Interviewer: The target is a DUF4352 domain-containing protein from Cytophagales: MNTKTSTLFLGMLISFSIFFSCSYEKEGEDENEEETKAPKPSMAVKNTESYYNNVMKGSMNETVVMDGKEVTILEYGEAKPKNTDLFKVAPDKKLVYVKASVTNTGIDPWQSSMVQFFLRDASGKEYAPALYEIDKGENFPNTELGMGATSTGYIGFEVDALYSDLAVAYAVDLSEGKVIVVGL

The starting minibinder is: MKTLEEQMEEEVENSFRELVKVLRKLESASEKDLEKTIPLFRPGKQKFASAVNQYVDFLLKKKR

Predicted complex (target, then binder):
Amino acid sequence: MNTKTSTLFLGMLISFSIFFSCSYEKEGEDENEEETKAPKPSMAVKNTESYYNNVMKGSMNETVVMDGKEVTILEYGEAKPKNTDLFKVAPDKKLVYVKASVTNTGIDPWQSSMVQFFLRDASGKEYAPALYEIDKGENFPNTELGMGATSTGYIGFEVDALYSDLAVAYAVDLSEGKVIVVGL
Amino acid sequence: MKTLEEQMEEEVENSFRELVKVLRKLESASEKDLEKTIPLFRPGKQKFASAVNQYVDFLLKKKR
Repeated sequence: MNTKTSTLFLGMLISFSIFFSCSYEKEGEDENEEETKAPKPSMAVKNTESYYNNVMKGSMNETVVMDGKEVTILEYGEAKPKNTDLFKVAPDKKLVYVKASVTNTGIDPWQSSMVQFFLRDASGKEYAPALYEIDKGENFPNTELGMGATSTGYIGFEVDALYSDLAVAYAVDLSEGKVIVVGL
Repeated sequence: MKTLEEQMEEEVENSFRELVKVLRKLESASEKDLEKTIPLFRPGKQKFASAVNQYVDFLLKKKR
């Protein structure tokens, strides 16, 4: 049974976002730019572990499992939008990406999508996915994952051009503060 | 085979559902759990707002 939920949903969501857009200015204003000495394992990973309630840490190419969700971060790099006529990256930003694979190792199906991913930098600033396609390959699919099914694809993020330290996070269950984090 | 417009619309819906789960958790949370749940509203809102802004931006570009 197809639903007209998408159209009504969009109308409601536009009205809703007007109310939400007013208050939260970008935070993560650096309180100091005191240079650190030798690099630490990752401040971006540490600030993720401090902010969220239940964090599982992994490494690139390591498969991490949390609550029936299996996540592997396969690639990280810089990219350009596939369609540069429609999508421009601002001069003070860079487009970075991860390639990720997610498998449902539980029994019940659930909706897997790119918005479960976000980046965090050393200052604690978070970056939501760029939803447009990048020049590396197909976007991470939005699909319902049945038992044993896998989604693989690319997720881009427009980050501050002067970033120094990033971690990718996957919201296993945001309402419970459950996150998998991988330093990049 | 989904168009980019359809994909963006779906991601708006997905981010909204995620935000609603946070709101429902706030509504049902015990006093003990409120302190842990309130901070999760900000990332949920930021993801939803980003998805909405990108979708609207795309729709406006298509009309031009």

Designer: All structures and binding effects here are model predictions, and experiments might show otherwise.

Interviewer: What does p.Leu19Met/p.Lys45Gln/p.Lys47Arg/p.Phe48Leu do? Of these binder residues, only Lys47 has a steady contact, hydrogen-bonding to the backbone of target Val115.

Designer: It scores below the parent sequence, and only mutants scoring above are carried forward. Arg47 merely grazes the target, and binder Lys21 loses its salt bridge to target Asp173. Arginine's broader tip may fit poorly.

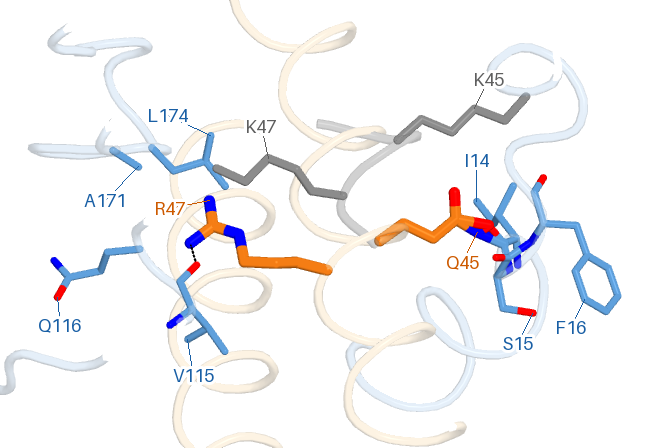
p.Lys45Gln/p.Lys47Arg with target Val115, Gln116 and Leu174; old side chains are gray, new ones orange and target residues blue. Dashes in these pictures mark polar contacts in a single prediction; a bond that most other predictions lack is treated as absent in the text.

Interviewer: And p.Glu18Leu/p.Gln54Val/p.Lys61Val? Glu18 rests on target Leu174, Gln54 hydrogen-bonds to the target backbone at Pro129 and Leu131, and Lys61 does so at Leu86.

Designer: It scores far below, with no reliable placement. Valine side chains cannot make those hydrogen bonds, which may be the reason.

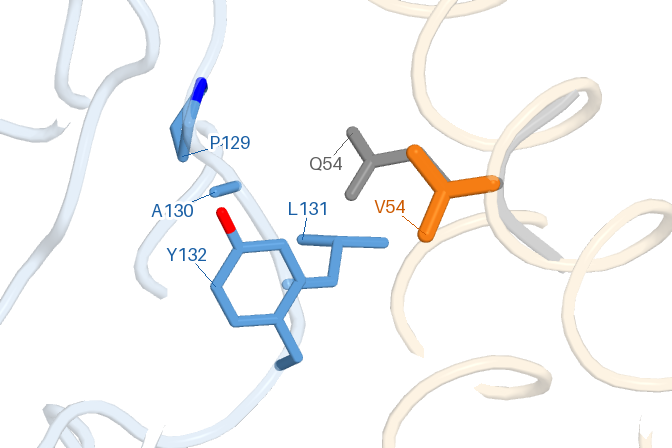
p.Gln54Val, overlaid on the parent pose, with target Pro129 and Leu131.

Interviewer: In p.Leu40Tyr/p.Lys47Leu/p.Ala51Val, Leu40 starts against target Tyr52, Ser175 and Gly177, Lys47 bonds to Val115, and Ala51 grazes Leu131.

Designer: This underperforms badly in silico. All three new residues pack against the target, but the binder shifts, losing its bonds to target Val115, Asn142 and Asp173. Added bulk may displace it.

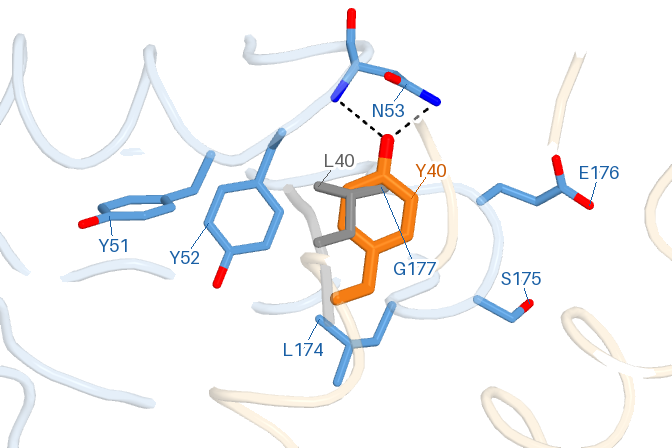
p.Leu40Tyr with target Tyr52, Asn53 and Glu176.

Interviewer: What about p.Met8Trp/p.Glu10Leu/p.Lys45Asn? Met8 lies on target Phe87 and Leu131, Glu10 hydrogen-bonds to target Asn142, and Lys45 is free.

Designer: It is expected to hurt greatly. Trp8 also reaches target Tyr132, but Leu10 cannot bond to Asn142, and binder Leu4 leaves Phe87, perhaps crowded out by tryptophan.

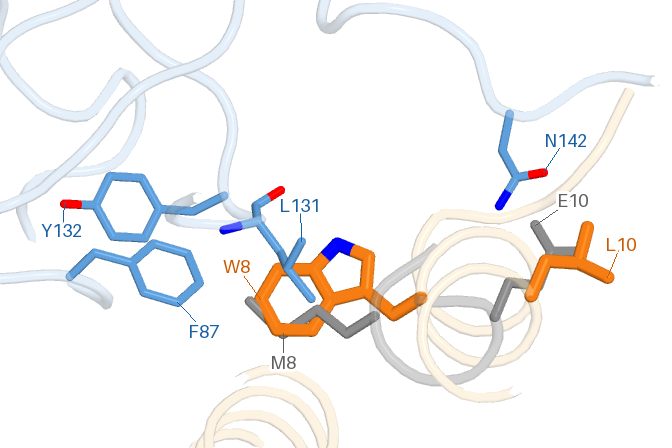
p.Met8Trp/p.Glu10Leu with target Phe87, Tyr132 and Asn142.

Interviewer: Take p.Thr37Val/p.Leu40Arg/p.Pro43Leu/p.Asn53Gln. Leu40 and Pro43 both lean on target Tyr52, Thr37 brushes Ser175, and binder Asn53 has no partner.

Designer: It scores above and becomes the parent sequence. In a shifted pose, Arg40 still packs against target Tyr52 while hydrogen-bonding to target Asn53 and the Ser175 backbone. Leu43 covers target Phe118, Glu126 and Leu174. Arginine plausibly suits a partly polar patch, and leucine a greasier one, though neither is tested alone.

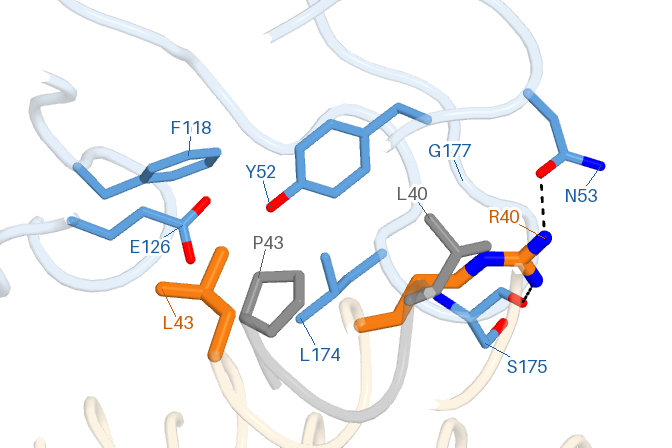
p.Leu40Arg/p.Pro43Leu with target Tyr52, Asn53, Phe118 and Ser175.

Interviewer: How does p.Gln7Gly/p.Glu9Tyr/p.Gln54His fare? Gln7 skims target Asn139, Glu9 is free, and Gln54 holds the target's Pro129–Leu131 loop.

Designer: Far below the parent sequence, with no trustworthy pose. Histidine may miss glutamine's backbone partners, and glycine may loosen the first helix.

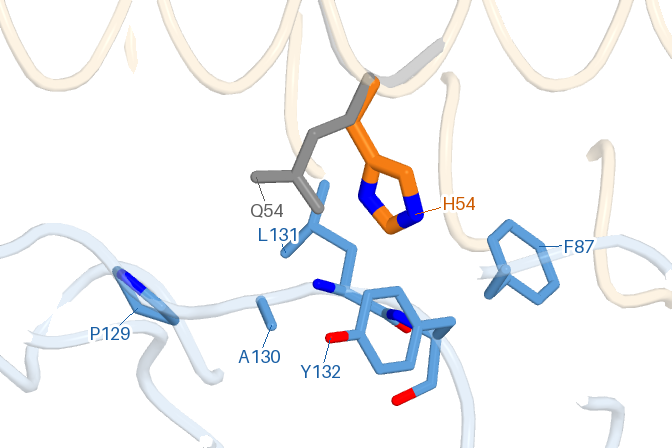
p.Gln54His, overlaid on the parent pose, with target Pro129 and Leu131.

Interviewer: Consider p.Lys2Pro/p.Glu13Tyr/p.Glu18Asn/p.Val22Ala. Lys2 bonds to target Asn142's backbone, Glu18 and Val22 cover target Leu174, and Glu13 is free.

Designer: It underperforms heavily in silico, and its placement is uncertain. Shorter side chains may uncover Leu174, and proline lacks lysine's hydrogen-bond donors.

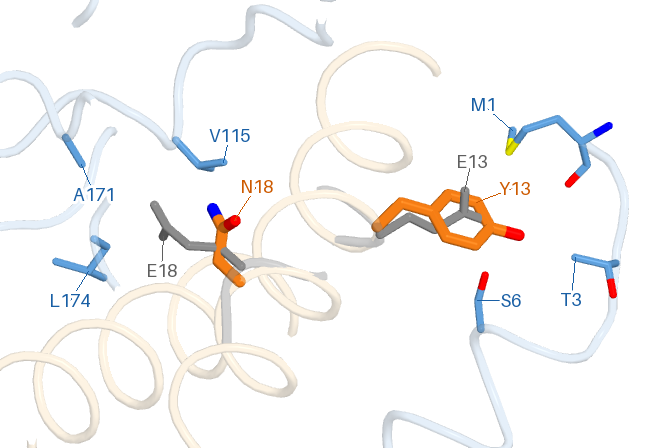
p.Glu13Tyr/p.Glu18Asn, overlaid on the parent pose, with target Val115 and Leu174.

Interviewer: And p.Lys32Glu/p.Pro39His/p.Lys47Ile? Lys32 is free, Pro39 touches target Tyr51, and Lys47 contacts target Val115 and Ala128.

Designer: It scores about level, so the parent sequence stays. His39 adds hydrogen bonds to target Tyr52 and Glu126, while Ile47 packs without lysine's backbone bond. Gains and losses may cancel.

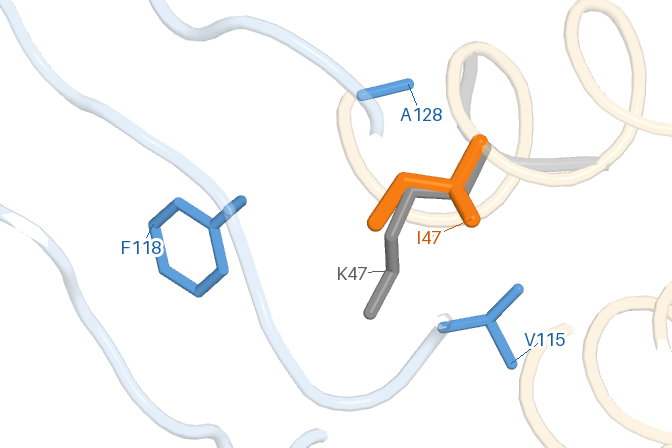
p.Lys47Ile with target Val115 and Ala128, the old binder overlaid on the new pose.

Interviewer: What of p.Leu19Pro/p.Lys25Gln/p.Gln54Ser? Leu19 has no partner, Lys25 forms a salt bridge with target Glu176, and Gln54 holds its target loop.

Designer: It is expected to hurt severely, and no dependable pose emerges. Proline can kink a helix, glutamine lacks the charge, and serine is probably too short.

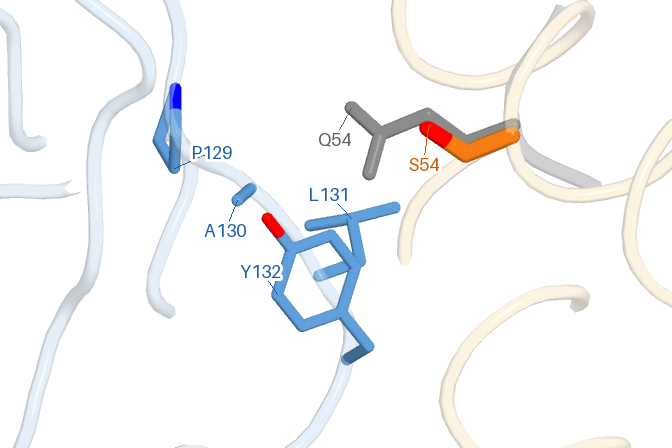
p.Gln54Ser, overlaid on the parent pose, with target Pro129 and Leu131.

Interviewer: In p.Lys2Ala/p.Glu9Val/p.Lys47Gln/p.Phe48Asn, only the lysines start with contacts, bonding to the target backbone at Asn142 and Val115 respectively.

Designer: This one scores below. Gln47 bonds to the backbone of target Val115 and Phe117, but Ala2 loses contact and the binder shifts. Removing Phe48 might also weaken the binder's core.

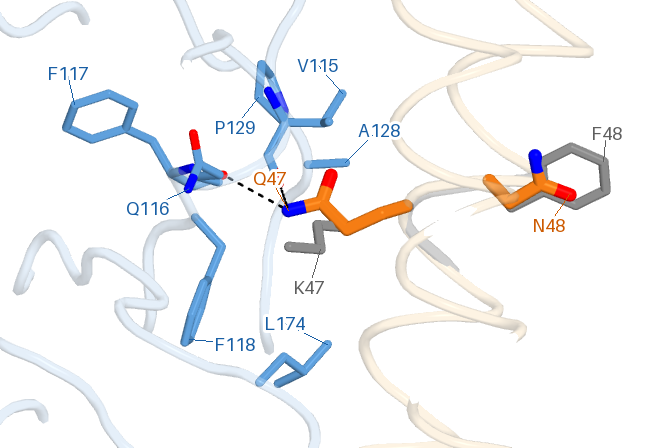
p.Lys47Gln/p.Phe48Asn with target Val115, Phe117 and Ala128.

Interviewer: How about p.Glu9Lys/p.Leu23Gly/p.Gln46His/p.Phe58His? Gln46 bonds to target Glu126's backbone, Phe58 packs against target Phe87, and the others lack partners.

Designer: It falls far below the parent sequence. The pose moves, His46 only rests on target Ala128, and His58 leaves Phe87, which probably prefers a nonpolar neighbour.

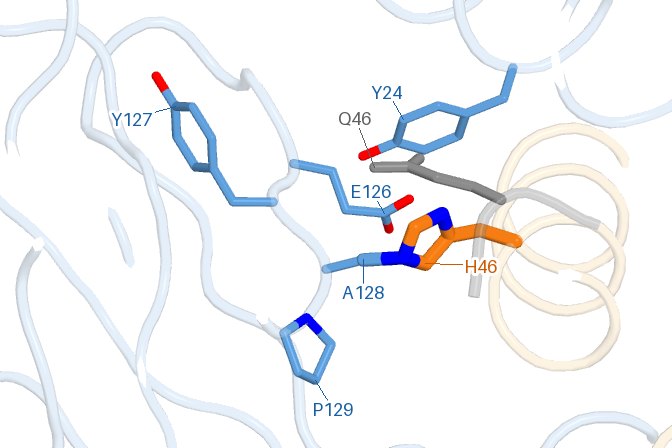
p.Gln46His with target Glu126 and Ala128.

Interviewer: Now p.Leu19Ile/p.Arg40Ser/p.Leu43Asn/p.Lys45Val. Arg40 and Leu43 flank target Leu174, Lys45 grazes target Phe20, and Leu19 makes no contact.

Designer: It underperforms sharply in silico. The binder moves, leaving Ser40 near target Phe87 and Asn43 bonded to Leu131 and Asn142. Small polar residues apparently cannot hold the former patch.

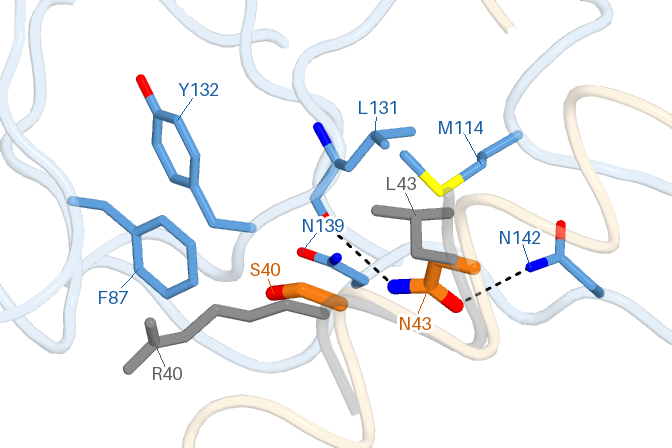
p.Arg40Ser/p.Leu43Asn with target Phe87, Leu131 and Asn142, the old binder overlaid on the new pose.

Interviewer: What happens with p.Ser15Met/p.Arg42Phe/p.Gln46Asn? Ser15 touches target Val115, Arg42 skims target Lys26, and Gln46 bonds to target Glu126.

Designer: It is expected to hurt. Met15 also reaches target Pro129, but Phe42 finds no partner, and Asn46 seems too short for the backbone bond.

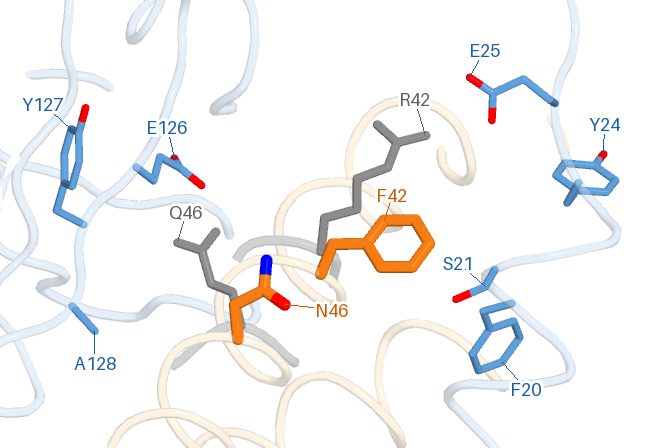
p.Arg42Phe/p.Gln46Asn with target Tyr24 and Glu126.

Interviewer: And p.Leu4Ala/p.Phe16Leu/p.Pro39Arg? Leu4 sits on target Phe87 and Tyr132, Phe16 brushes target Leu13, and Pro39 meets target Tyr51.

Designer: It scores below. The pose shifts and Arg39 gains a salt bridge to target Asp30, but Ala4 loses both aromatic rings, which may matter more.

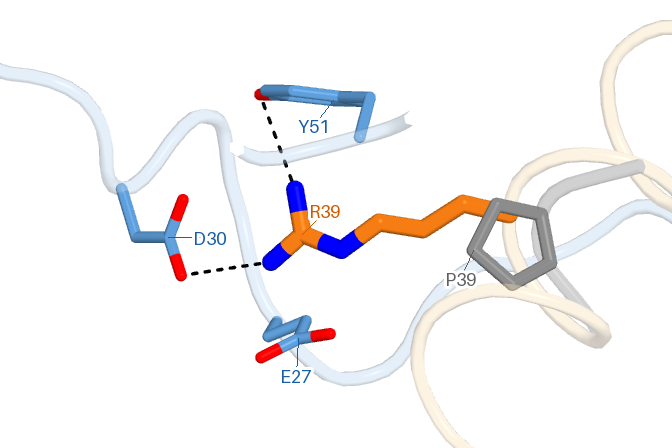
p.Pro39Arg with target Asp30 and Tyr51.

Interviewer: Take p.Leu4Ile/p.Glu11Asp/p.Lys47Ala. Leu4 covers those target rings, Glu11 hydrogen-bonds to target Ser113 and Met114, and Lys47 to Val115.

Designer: The mutant scores far below. As the binder shifts, Ile4 hardly touches, Asp11 bonds to target Asn142 instead, and Ala47 rests on Phe118. Lost reach is a plausible cause.

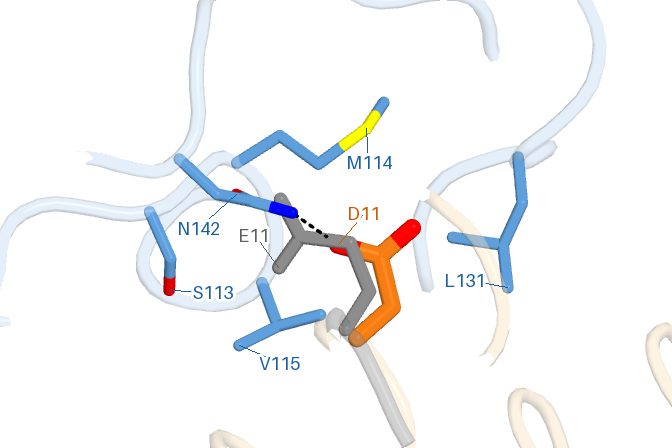
p.Glu11Asp with target Ser113, Met114 and Asn142.

Interviewer: What about p.Glu10Met/p.Leu19Pro/p.Glu35Val/p.Leu43Ile? Glu10 bonds to target Asn142, Leu43 covers target Phe118, Glu35 grazes target Gly28, and Leu19 has no partner.

Designer: It is expected to hurt greatly. Ile43 keeps leucine's partners and Met10 bonds to Asn142 through its backbone, so contacts explain little. Pro19 may disrupt the first helix.

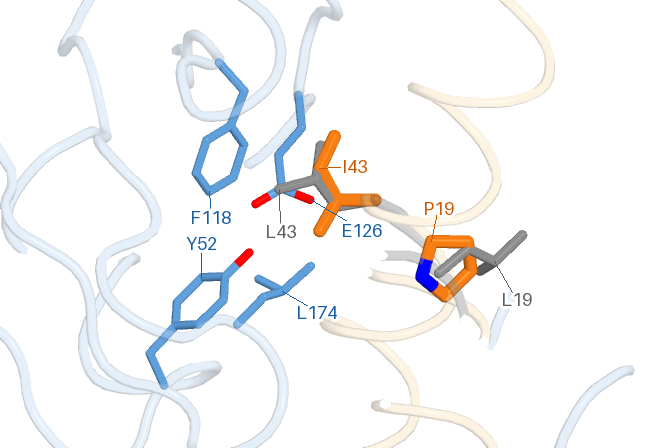
p.Leu19Pro/p.Leu43Ile with target Phe118 and Leu174, the old binder overlaid on the new pose.

Interviewer: Consider p.Glu18Phe/p.Gln46Leu/p.Gln54Asn/p.Phe58Leu. The old residues contact target Leu174, Glu126, the Pro129–Leu131 loop and Phe87, respectively.

Designer: It underperforms by a wide margin in silico. In an altered pose, Phe18 moves to target Val115 and Leu46 to Tyr127. Asn54 holds Leu131 but misses Pro129, and Leu58 only skims Phe87, both probably for lack of reach.

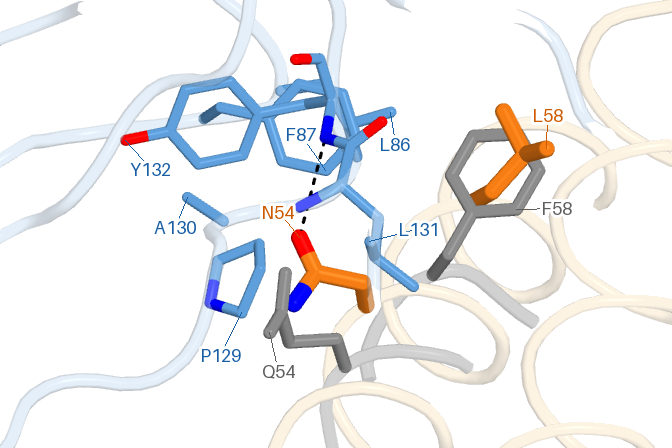
p.Gln54Asn/p.Phe58Leu with target Phe87, Pro129 and Leu131.

Interviewer: How does p.Asn14Phe/p.Leu23Gly/p.Pro39His fare? Asn14 touches target Ser113 and bonds to Asn142, Leu23 has no partner, and Pro39 meets target Tyr51.

Designer: It outperforms the parent sequence in silico and replaces it. With a shift in pose, Phe14 spreads over target Gln111, Ser113, Val115 and Gln116, while binder Glu11 picks up Asn142. His39 packs against target Tyr51 and Tyr52 and bonds to Glu126. The ring's broad coverage may help, but His39 and Gly23 could share the credit.

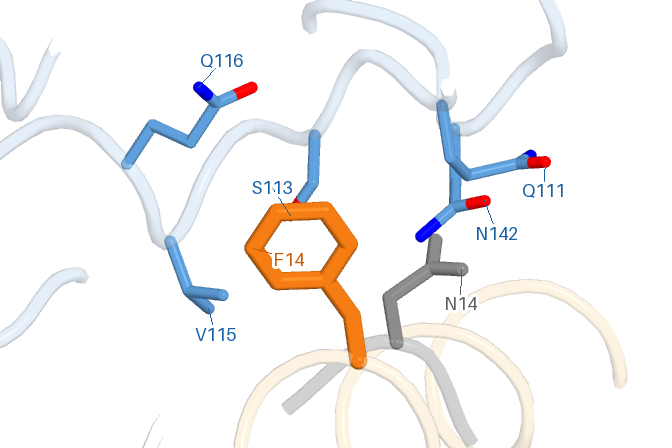
p.Asn14Phe with target Gln111, Ser113, Val115 and Gln116.

Interviewer: Which design is best overall?

Designer: That mutant, which also inherits p.Thr37Val/p.Leu40Arg/p.Pro43Leu/p.Asn53Gln. It scores above the start, with a confidently predicted interface: MKTLEEQMEEEVEFSFRELVKVGRKLESASEKDLEKVIHRFRLGKQKFASAVQQYVDFLLKKKR

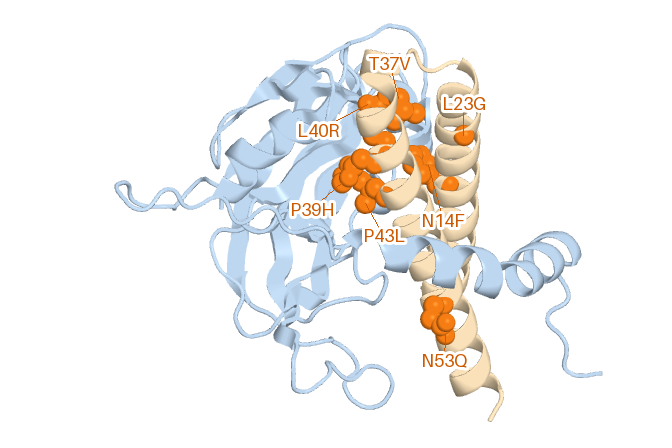
The whole final complex, with the target pale blue, the binder pale orange and changed side chains as orange spheres.

Interviewer: What does this target want from a binder?

Designer: The predictions favor two helices combining nonpolar packing with long polar side chains, though grouped mutations leave each position's role an inference. Binder Leu4, Met8 and Phe58 cover target Phe87, Phe14 covers Val115, and Leu43 covers Phe118. Around target Tyr51 and Tyr52, binder His39 and Arg40 both pack and hydrogen-bond.

Among polar positions, binder Glu11 reaches target Ser113 and Asn142, and Lys25 pairs with Glu176. Binder Lys2, Gln46, Lys47, Gln54 and Lys61 bond to the target's backbone, although isoleucine at 47 appears tolerable in one combination. Every mutant replacing Gln54 scores far below its parent sequence.

The predictions argue against shortening those polar side chains, shrinking the residues around target Phe87, or placing proline mid-helix at binder position 19. New contacts alone do not ensure a better predicted binder, especially when existing ones are lost.